# Side-chain changes in an antibody Fv against a DUF427 domain-containing protein

Target, a DUF427 domain-containing protein: MPKAIWNGAVLAESDKCEIVENNYYFPPDAIKREFFKDSSTHTTCGWKGVASYYSVEVDGQVNKDAAWYYPTPKDAAKNIAGYIAFWKGVKVEA

Starting Fv, with heavy (H:) and light (L:) chains each numbered sequentially: VH: EVQLVESGGGLVQPGGSLRLSCAASGFTVYTSWIHWVRQAPGKGLEWVARINPRLSDIRYADSVKGRFTISADTSKNTAYLQMNSLRAEDTAVYYCAKNSKDTGGIFADVWGQGTLVTVSS VL: DIQMTQSPSSLSASVGDRVTITCRASQDILYNNANYLAWYQQKPGKAPKLLIYWADDLQSGVPSRFSGSGSGTDFTLTISSLQPEDFATYYCQQVLEDPYTFGQGTKVEIK

Predicted starting complex, target first:
Amino acid sequence: MPKAIWNGAVLAESDKCEIVENNYYFPPDAIKREFFKDSSTHTTCGWKGVASYYSVEVDGQVNKDAAWYYPTPKDAAKNIAGYIAFWKGVKVEA
Amino acid sequence: EVQLVESGGGLVQPGGSLRLSCAASGFTVYTSWIHWVRQAPGKGLEWVARINPRLSDIRYADSVKGRFTISADTSKNTAYLQMNSLRAEDTAVYYCAKNSKDTGGIFADVWGQGTLVTVSS
Amino acid sequence: DIQMTQSPSSLSASVGDRVTITCRASQDILYNNANYLAWYQQKPGKAPKLLIYWADDLQSGVPSRFSGSGSGTDFTLTISSLQPEDFATYYCQQVLEDPYTFGQGTKVEIK
Repeated sequence: MPKAIWNGAVLAESDKCEIVENNYYFPPDAIKREFFKDSSTHTTCGWKGVASYYSVEVDGQVNKDAAWYYPTPKDAAKNIAGYIAFWKGVKVEA
Repeated sequence: EVQLVESGGGLVQPGGSLRLSCAASGFTVYTSWIHWVRQAPGKGLEWVARINPRLSDIRYADSVKGRFTISADTSKNTAYLQMNSLRAEDTAVYYCAKNSKDTGGIFADVWGQGTLVTVSS
Repeated sequence: DIQMTQSPSSLSASVGDRVTITCRASQDILYNNANYLAWYQQKPGKAPKLLIYWADDLQSGVPSRFSGSGSGTDFTLTISSLQPEDFATYYCQQVLEDPYTFGQGTKVEIK
């Protein structure tokens, strides 16, 4: 079962991830919300749309913008609408 | 103010032992990634060991494995490097460093000023 | 182990010059769209100072004349207009997997 792990905490766990461009996108109900903080960071992907970000906080440690998601993706990426992917130190175990 | 202070360096004969201390202030060692990095005179930087006490995560460079032990005393907010069976090639300034929480907990942004260990007959 | 090779090992430059230093990893250090590379500055008798992390993110308090670039195995530190306080030795480091190896260093000296 895929898991996203950072600083000893399981941030997300699901058998229902979508895999896009070799990234595991976790369903919104699979994340442990207590570890996630809103971020004002946005980036644009040409075919997926505008990505929004969360920072991750575990035991007072913050990993800024370590998670991204597409709240309103373009049509080609509608299968990952609201799904969360991870980078920058977050380990994803398949 | 976040600060690390190393101590315990000195002159020791080959085969001898020393214990280095890394006293921390302004943050909690228990939940932190602490590293030892050394620098031989006139040479570059060499990573030696890491610890995260909360996670019980400890790793060593092959050059020191079996001879050095990294540890922490969380009640004293201090990390240690026990160095046994010392060799001439262990002569270096030893730095302790901690990973930045603002850089994902991966990159060391706070360093002590170092303590010199000289291993010589 | 991942070996880090810097080039050049030393250079001489004047205040105001644009300086570039390269770092090559023996293996790909890109994982999940992030490069596990740092750059440090070290002055004689001082501890290293973090400049750049994730290959191109500038550490707080570091002047904007410093920048990082590259991905995968080839990375560059650039100083856009060298200042007197920038004469130092620079190290890259990979932090993808232990041992967390450093490059051999690049000494930047006054011409």

All structures and outcomes here are computed predictions, not laboratory measurements.

## 1. Light positions 32, 34 and 36

Together, L:Asn32Ile, L:Ala34Asp and L:Tyr36Leu are expected to hurt binding relative to the starting design. In the original CDR-L1, L:Asn32 grazes the target around Trp87, L:Ala34 rests against target Lys88, and L:Tyr36 lies on target Gly89 and hydrogen-bonds to its backbone. Leucine's side chain cannot make that bond, but the mutant has no reliable placement, and no single change can be blamed.

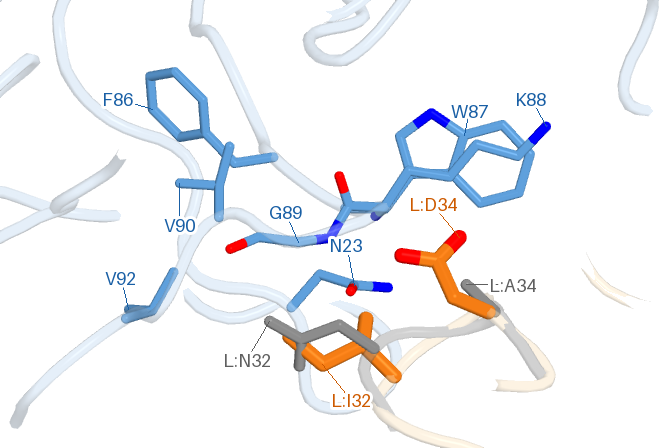
L:Asn32Ile and L:Ala34Asp are overlaid on the earlier pose near target Trp87 and Lys88, with old side chains gray, new ones orange and target residues blue. Here and below, any dashes link polar atoms that lie close in one sampled model; only those that persist from model to model count as bonds in the text.

## 2. Light position 33

L:Asn33Pro is predicted to diminish binding. The asparagine hydrogen-bonds to target Asn23, whereas the mutant's position on the target is uncertain. Proline removes the polar group and restricts the backbone, which may distort CDR-L1.

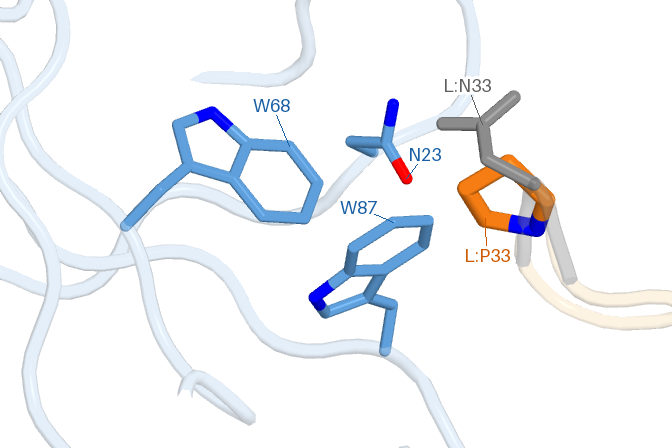
L:Asn33Pro is shown with target Asn23, Trp68 and Trp87.

## 3. Light position 34

With L:Ala34Phe, computed binding goes down. Alanine sits against target Lys88, and no dependable pose emerges with phenylalanine. A space suited to a methyl group may be too tight for a ring.

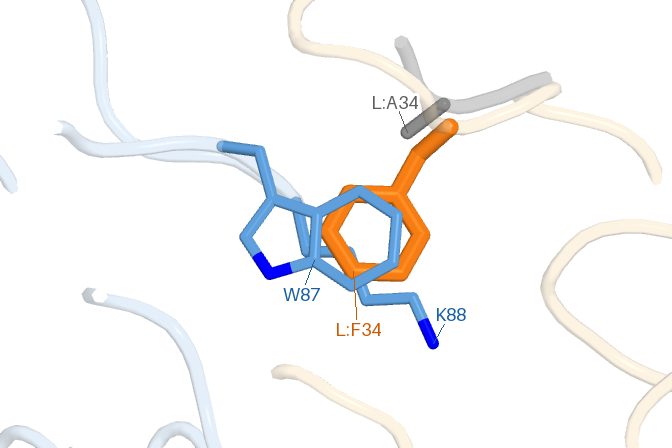
L:Ala34Phe is overlaid on the earlier pose beside target Trp87 and Lys88.

## 4. Heavy position 52

H:Asn52Lys is predicted to boost binding. This CDR-H2 asparagine only brushes target Asn7, while lysine hydrogen-bonds to it and forms a salt bridge with target Asp59. The longer reach and complementary charge appear to outweigh the loss of packing between H:Leu55 and target Asn7. This mutant replaces the starting design as the best design so far.

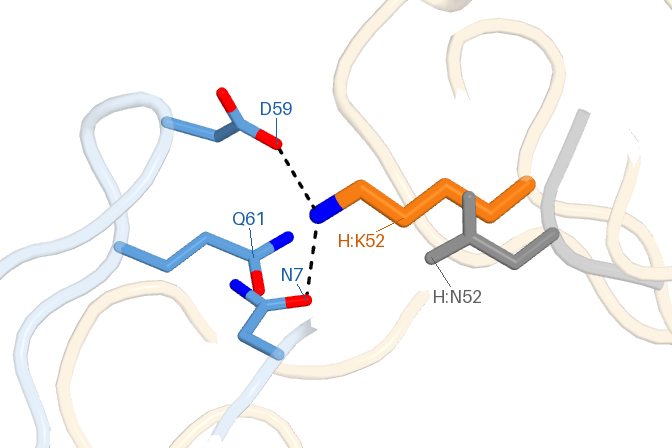
H:Asn52Lys is shown with target Asn7, Asp59 and Gln61.

## 5. Light position 36

L:Tyr36Arg is expected to hurt binding severely. Tyrosine covers target Gly89 and hydrogen-bonds to its backbone, but the mutant cannot be placed with confidence. Glycine leaves the backbone exposed, probably suiting a flat ring better than a flexible, charged chain.

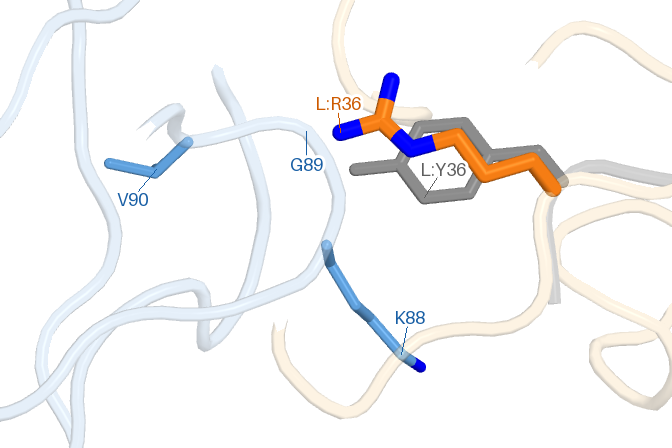
L:Tyr36Arg is shown with target Lys88, Gly89 and Val90.

## 6. Heavy positions 54, 104 and 106

When H:Arg54Tyr, H:Gly104Ala and H:Ile106Pro are combined, computed binding goes down sharply. Beforehand, H:Arg54 forms a salt bridge with target Asp59, the H:Gly104 backbone hydrogen-bonds to target Trp6, and H:Ile106 leans on target Gly89. The mutant's contacts are unclear. Lost charge pairing, a stiffer CDR-H3 or both could be responsible.

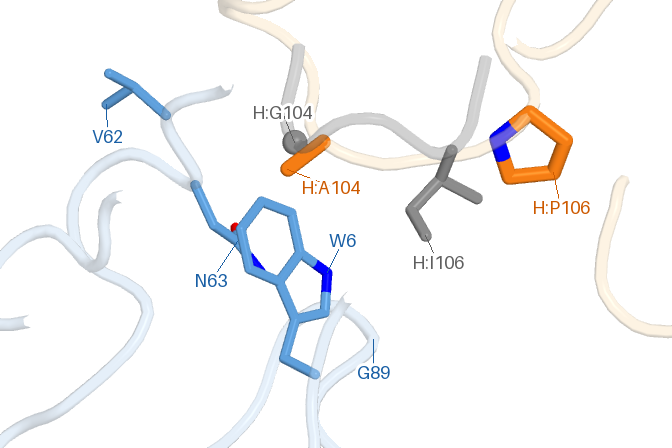
H:Gly104Ala and H:Ile106Pro are shown with target Trp6, Val62, Asn63 and Gly89.

## 7. Heavy positions 33 and 55, light position 32

The mutant carrying H:Trp33Gln, H:Leu55Glu and L:Asn32Val is predicted to diminish binding greatly. In the best design so far, H:Trp33 skims target Asn7, H:Leu55 rests on target Gly8, and L:Asn32 lies against target Trp87. No trustworthy pose remains after the changes. Glutamate might be repelled by target Asp59, though its effect is not isolated.

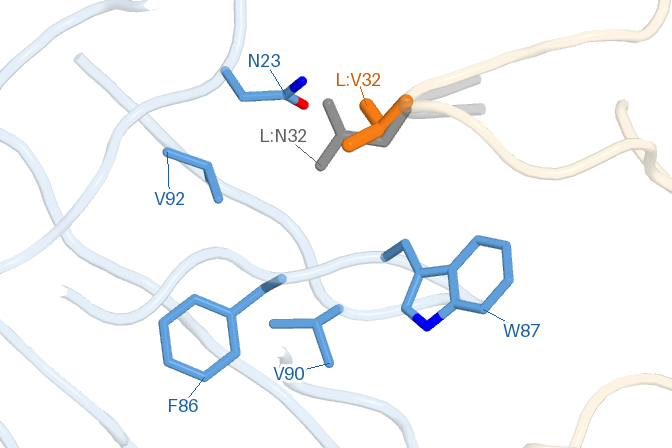
L:Asn32Val is shown with target Phe86, Trp87, Val90 and Val92.

## 8. Light position 57

L:Asp57Arg sends computed binding steeply down. This CDR-L2 aspartate forms a salt bridge with target Lys88, and the mutant has no well-defined pose. Reversing the charge likely turns attraction into repulsion.

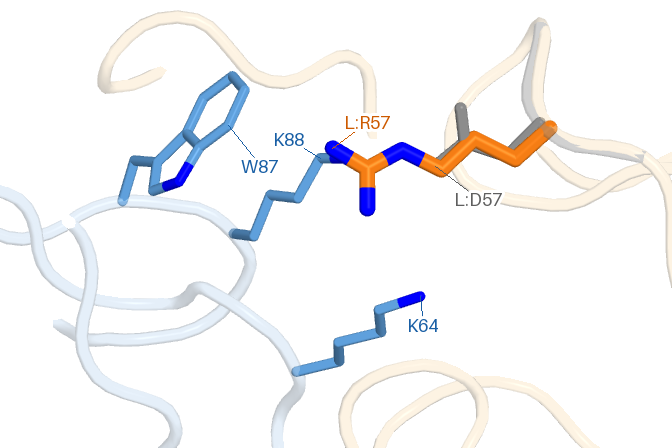
L:Asp57Arg is overlaid on the earlier pose near target Lys64, Trp87 and Lys88.

## 9. Heavy position 54

H:Arg54Leu is expected to hurt binding greatly. Arginine both lies against target Asp59 and pairs with its charge, whereas the leucine mutant cannot be reliably positioned. This lone change suggests that hydrophobic bulk cannot replace the salt bridge, consistent with the tyrosine in mutant 6.

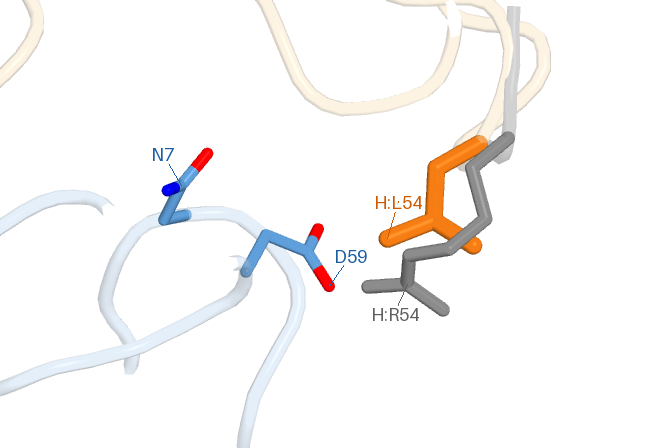
H:Arg54Leu is overlaid on the earlier pose beside target Asn7 and Asp59.

## 10. Heavy position 103, light positions 31 and 33

H:Thr103Ser, L:Tyr31Trp and L:Asn33Gly together are predicted to diminish binding. L:Tyr31 hydrogen-bonds to the backbone of target Val92, while tryptophan instead presses against target Val90 and Lys91. H:Ser103 grazes target Val62 and Asn63, where threonine has no persistent contact. L:Gly33 keeps a faint contact with target Trp87 but loses those with target Asn23 and Trp68. The missing tyrosine hydroxyl is a plausible cause, as is a looser CDR-L1.

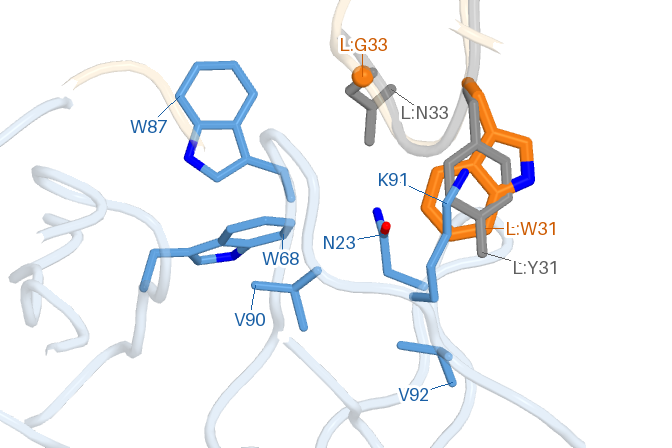
L:Tyr31Trp and L:Asn33Gly are shown with target Trp87, Val90, Lys91 and Val92.

## 11. Light position 54

With L:Trp54Glu, computed binding goes down by a wide margin. The CDR-L2 tryptophan lies across target Lys88 and Gly89, and the mutant's placement is unresolved. Although glutamate could in principle pair with lysine, this spot seems to need a broad packing surface more than another charge.

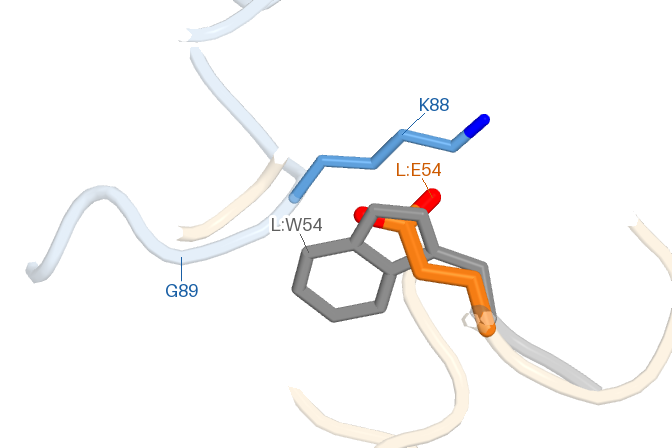
L:Trp54Glu is overlaid on the earlier pose beside target Lys88 and Gly89.

## 12. Heavy positions 100 and 102, light position 98

The combination of H:Ser100Gly, H:Asp102Tyr and L:Asp98Pro is expected to help binding. H:Asp102 hardly reaches target Val62, whereas tyrosine packs against it. H:Gly100 gains a marginal contact with target Gln61, and light position 98 has no lasting contact before or after. An aromatic ring plausibly suits the nonpolar valine better than a carboxylate does, but glycine and proline may also contribute through loop shape. All three changes are carried forward.

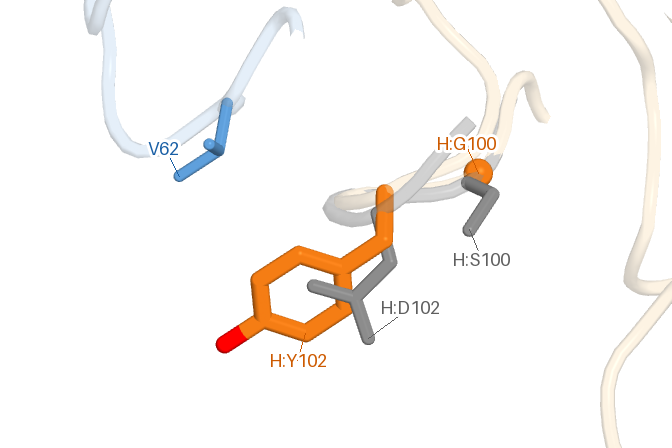
H:Asp102Tyr and H:Ser100Gly are shown with target Val62.

## 13. Heavy position 106

H:Ile106Asn is predicted to boost binding greatly. In the best design so far, the isoleucine no longer touches the target consistently, and neither does its replacement. Elsewhere, the H:Thr31 backbone regains a hydrogen bond to target Gln61 seen in the starting design, while packing is lost between H:Lys101 and target Gly60 and between L:Asn32 and target Trp87. These shifts do not explain so large a gain, though an effect on CDR-H3 shape is possible. The change is kept.

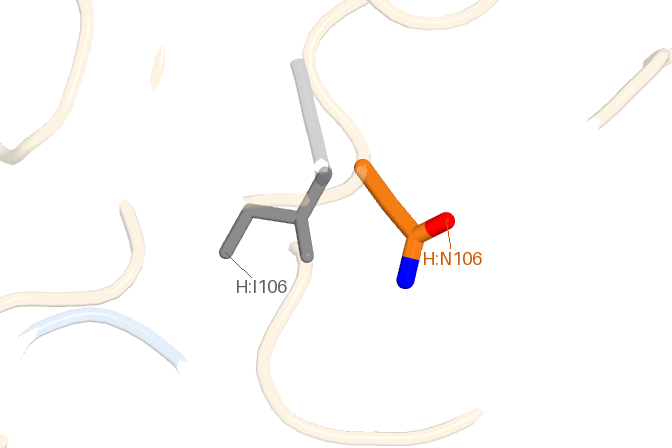
H:Ile106Asn is shown with no target residue near enough to draw.

## 14. Light position 33

L:Asn33Ser leaves computed binding about the same. By now the asparagine only skims target Asn23, Trp68 and Trp87. Serine retains the light touch on Trp87, and L:Asn32 settles against that same target residue. This tolerance suggests that the proline in mutant 2 acts mainly through the backbone, although the surrounding design differs. Serine is not carried forward.

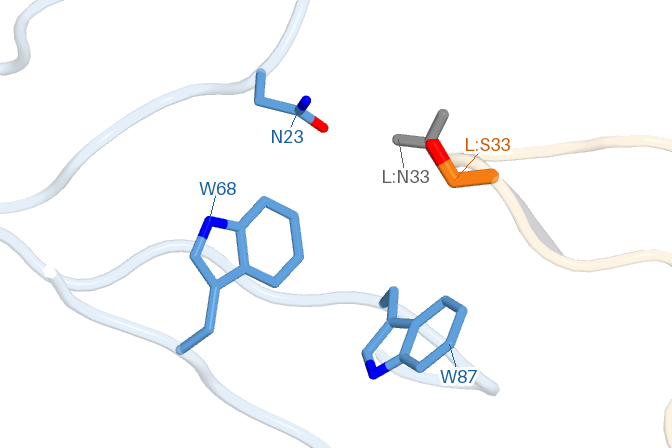
L:Asn33Ser is shown with target Asn23, Trp68 and Trp87.

## 15. Light position 96

L:Leu96Tyr is expected to neither help nor hurt. Both side chains at this CDR-L3 position make only glancing contact with target Lys91, so the ring seems to add little. L:Asn32 again gains packing against target Trp87 without evident benefit, and the change is not kept.

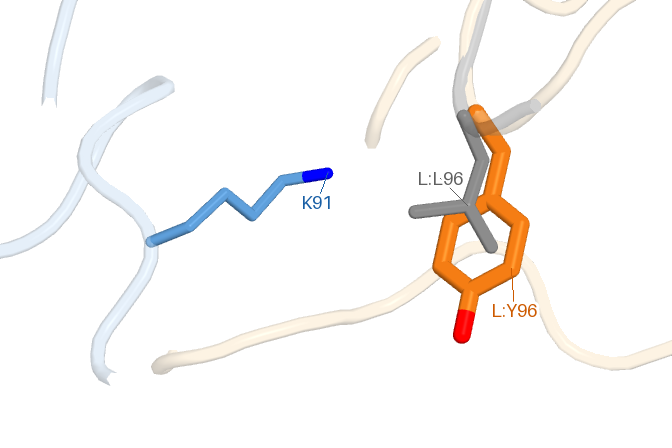
L:Leu96Tyr is shown with target Lys91.

## 16. Heavy position 104

H:Gly104Asn is predicted to diminish binding. The glycine backbone hydrogen-bonds to target Trp6, whereas asparagine makes no stable contact. New packing of L:Asn32 against target Trp87 apparently does not compensate. Glycine may permit a backbone shape or close approach that a side chain hinders, which would also fit the alanine in mutant 6.

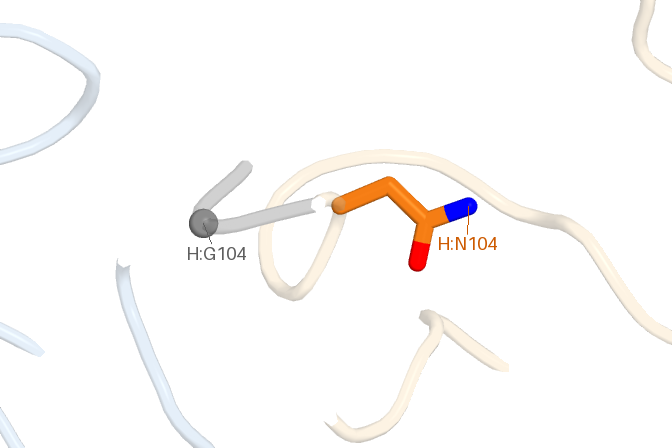
H:Gly104Asn is shown with the earlier binder overlaid on the new pose and no target residue near enough to draw.

## 17. Heavy positions 33 and 55, light position 36

With H:Trp33Ser, H:Leu55His and L:Tyr36Glu, computed binding goes down. H:Ser33 lacks the tryptophan's hydrogen bond to target Asn7, while H:His55 trades leucine's packing on target Gly8 for hydrogen bonds to the side chain and backbone of target Asn7. L:Glu36 merely brushes target Gly89, losing tyrosine's bond to that backbone and its packing against target Gly89 and Lys91.

Other contacts also shift. H:Asn99 gains a hydrogen bond to target Gln61, L:Asn32 gains one to the backbone of target Phe86, and the H:Gly104 backbone switches from target Trp6 to the backbone of target Val62. H:Lys52 loses its links to target Asn7 and Asp59. The new bonds seem not to repay these losses, but the changes cannot be judged separately.

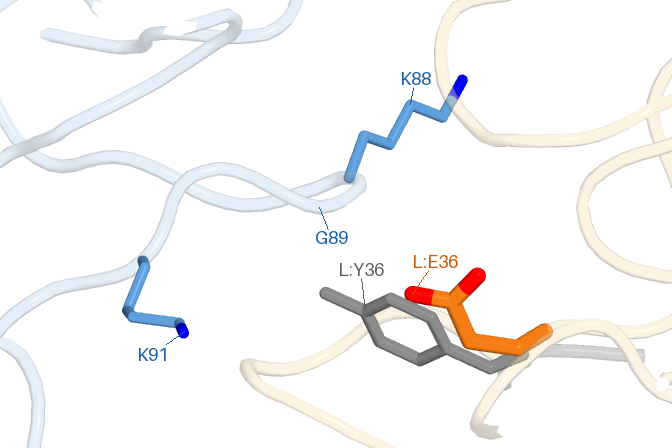
L:Tyr36Glu is shown with target Lys88, Gly89 and Lys91.

## The final design and what the target favors

The best design overall is mutant 13: VH: EVQLVESGGGLVQPGGSLRLSCAASGFTVYTSWIHWVRQAPGKGLEWVARIKPRLSDIRYADSVKGRFTISADTSKNTAYLQMNSLRAEDTAVYYCAKNGKYTGGNFADVWGQGTLVTVSS VL: DIQMTQSPSSLSASVGDRVTITCRASQDILYNNANYLAWYQQKPGKAPKLLIYWADDLQSGVPSRFSGSGSGTDFTLTISSLQPEDFATYYCQQVLEPPYTFGQGTKVEIK

It carries H:Asn52Lys, H:Ser100Gly, H:Asp102Tyr, H:Ile106Asn and L:Asp98Pro. Its interface is confidently modelled, and its predicted binding is far better than that of the starting design.

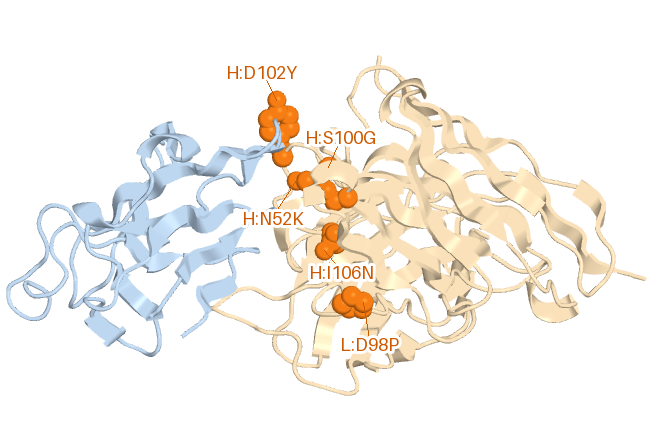
The final complex shows the target in pale blue and the binder in pale orange, with side chains that differ from the start as orange spheres.

On the heavy chain, the predictions favor long, positive side chains, H:Lys52 and H:Arg54, facing target Asp59. Nearby, H:Trp33 and H:Lys52 hydrogen-bond to target Asn7, and H:Leu55 covers target Gly8. The backbones of H:Thr31, H:Lys101 and H:Gly104 bond to target Gln61, Val62 and Trp6, respectively. Asparagine is strongly favored over isoleucine at heavy position 106 despite lacking steady contact. The H:Tyr102 ring on target Val62 is supported only as part of a combined change.

On the light chain, the predictions favor aromatic rings along target Lys88 to Val92: L:Trp54 for packing, and L:Tyr31 and L:Tyr36 for packing and hydrogen bonds to the target backbone. Beside target Lys88, they favor the acidic L:Asp57 and the small L:Ala34. Serine at light position 33 and tyrosine at light position 96 are tolerated.

The predictions disfavor removing or reversing the charges paired with target Asp59 and Lys88, and replacing the rings over target Gly89 with charged side chains. They also argue against bulk at L:Ala34, proline at L:Asn33 and a side chain at H:Gly104.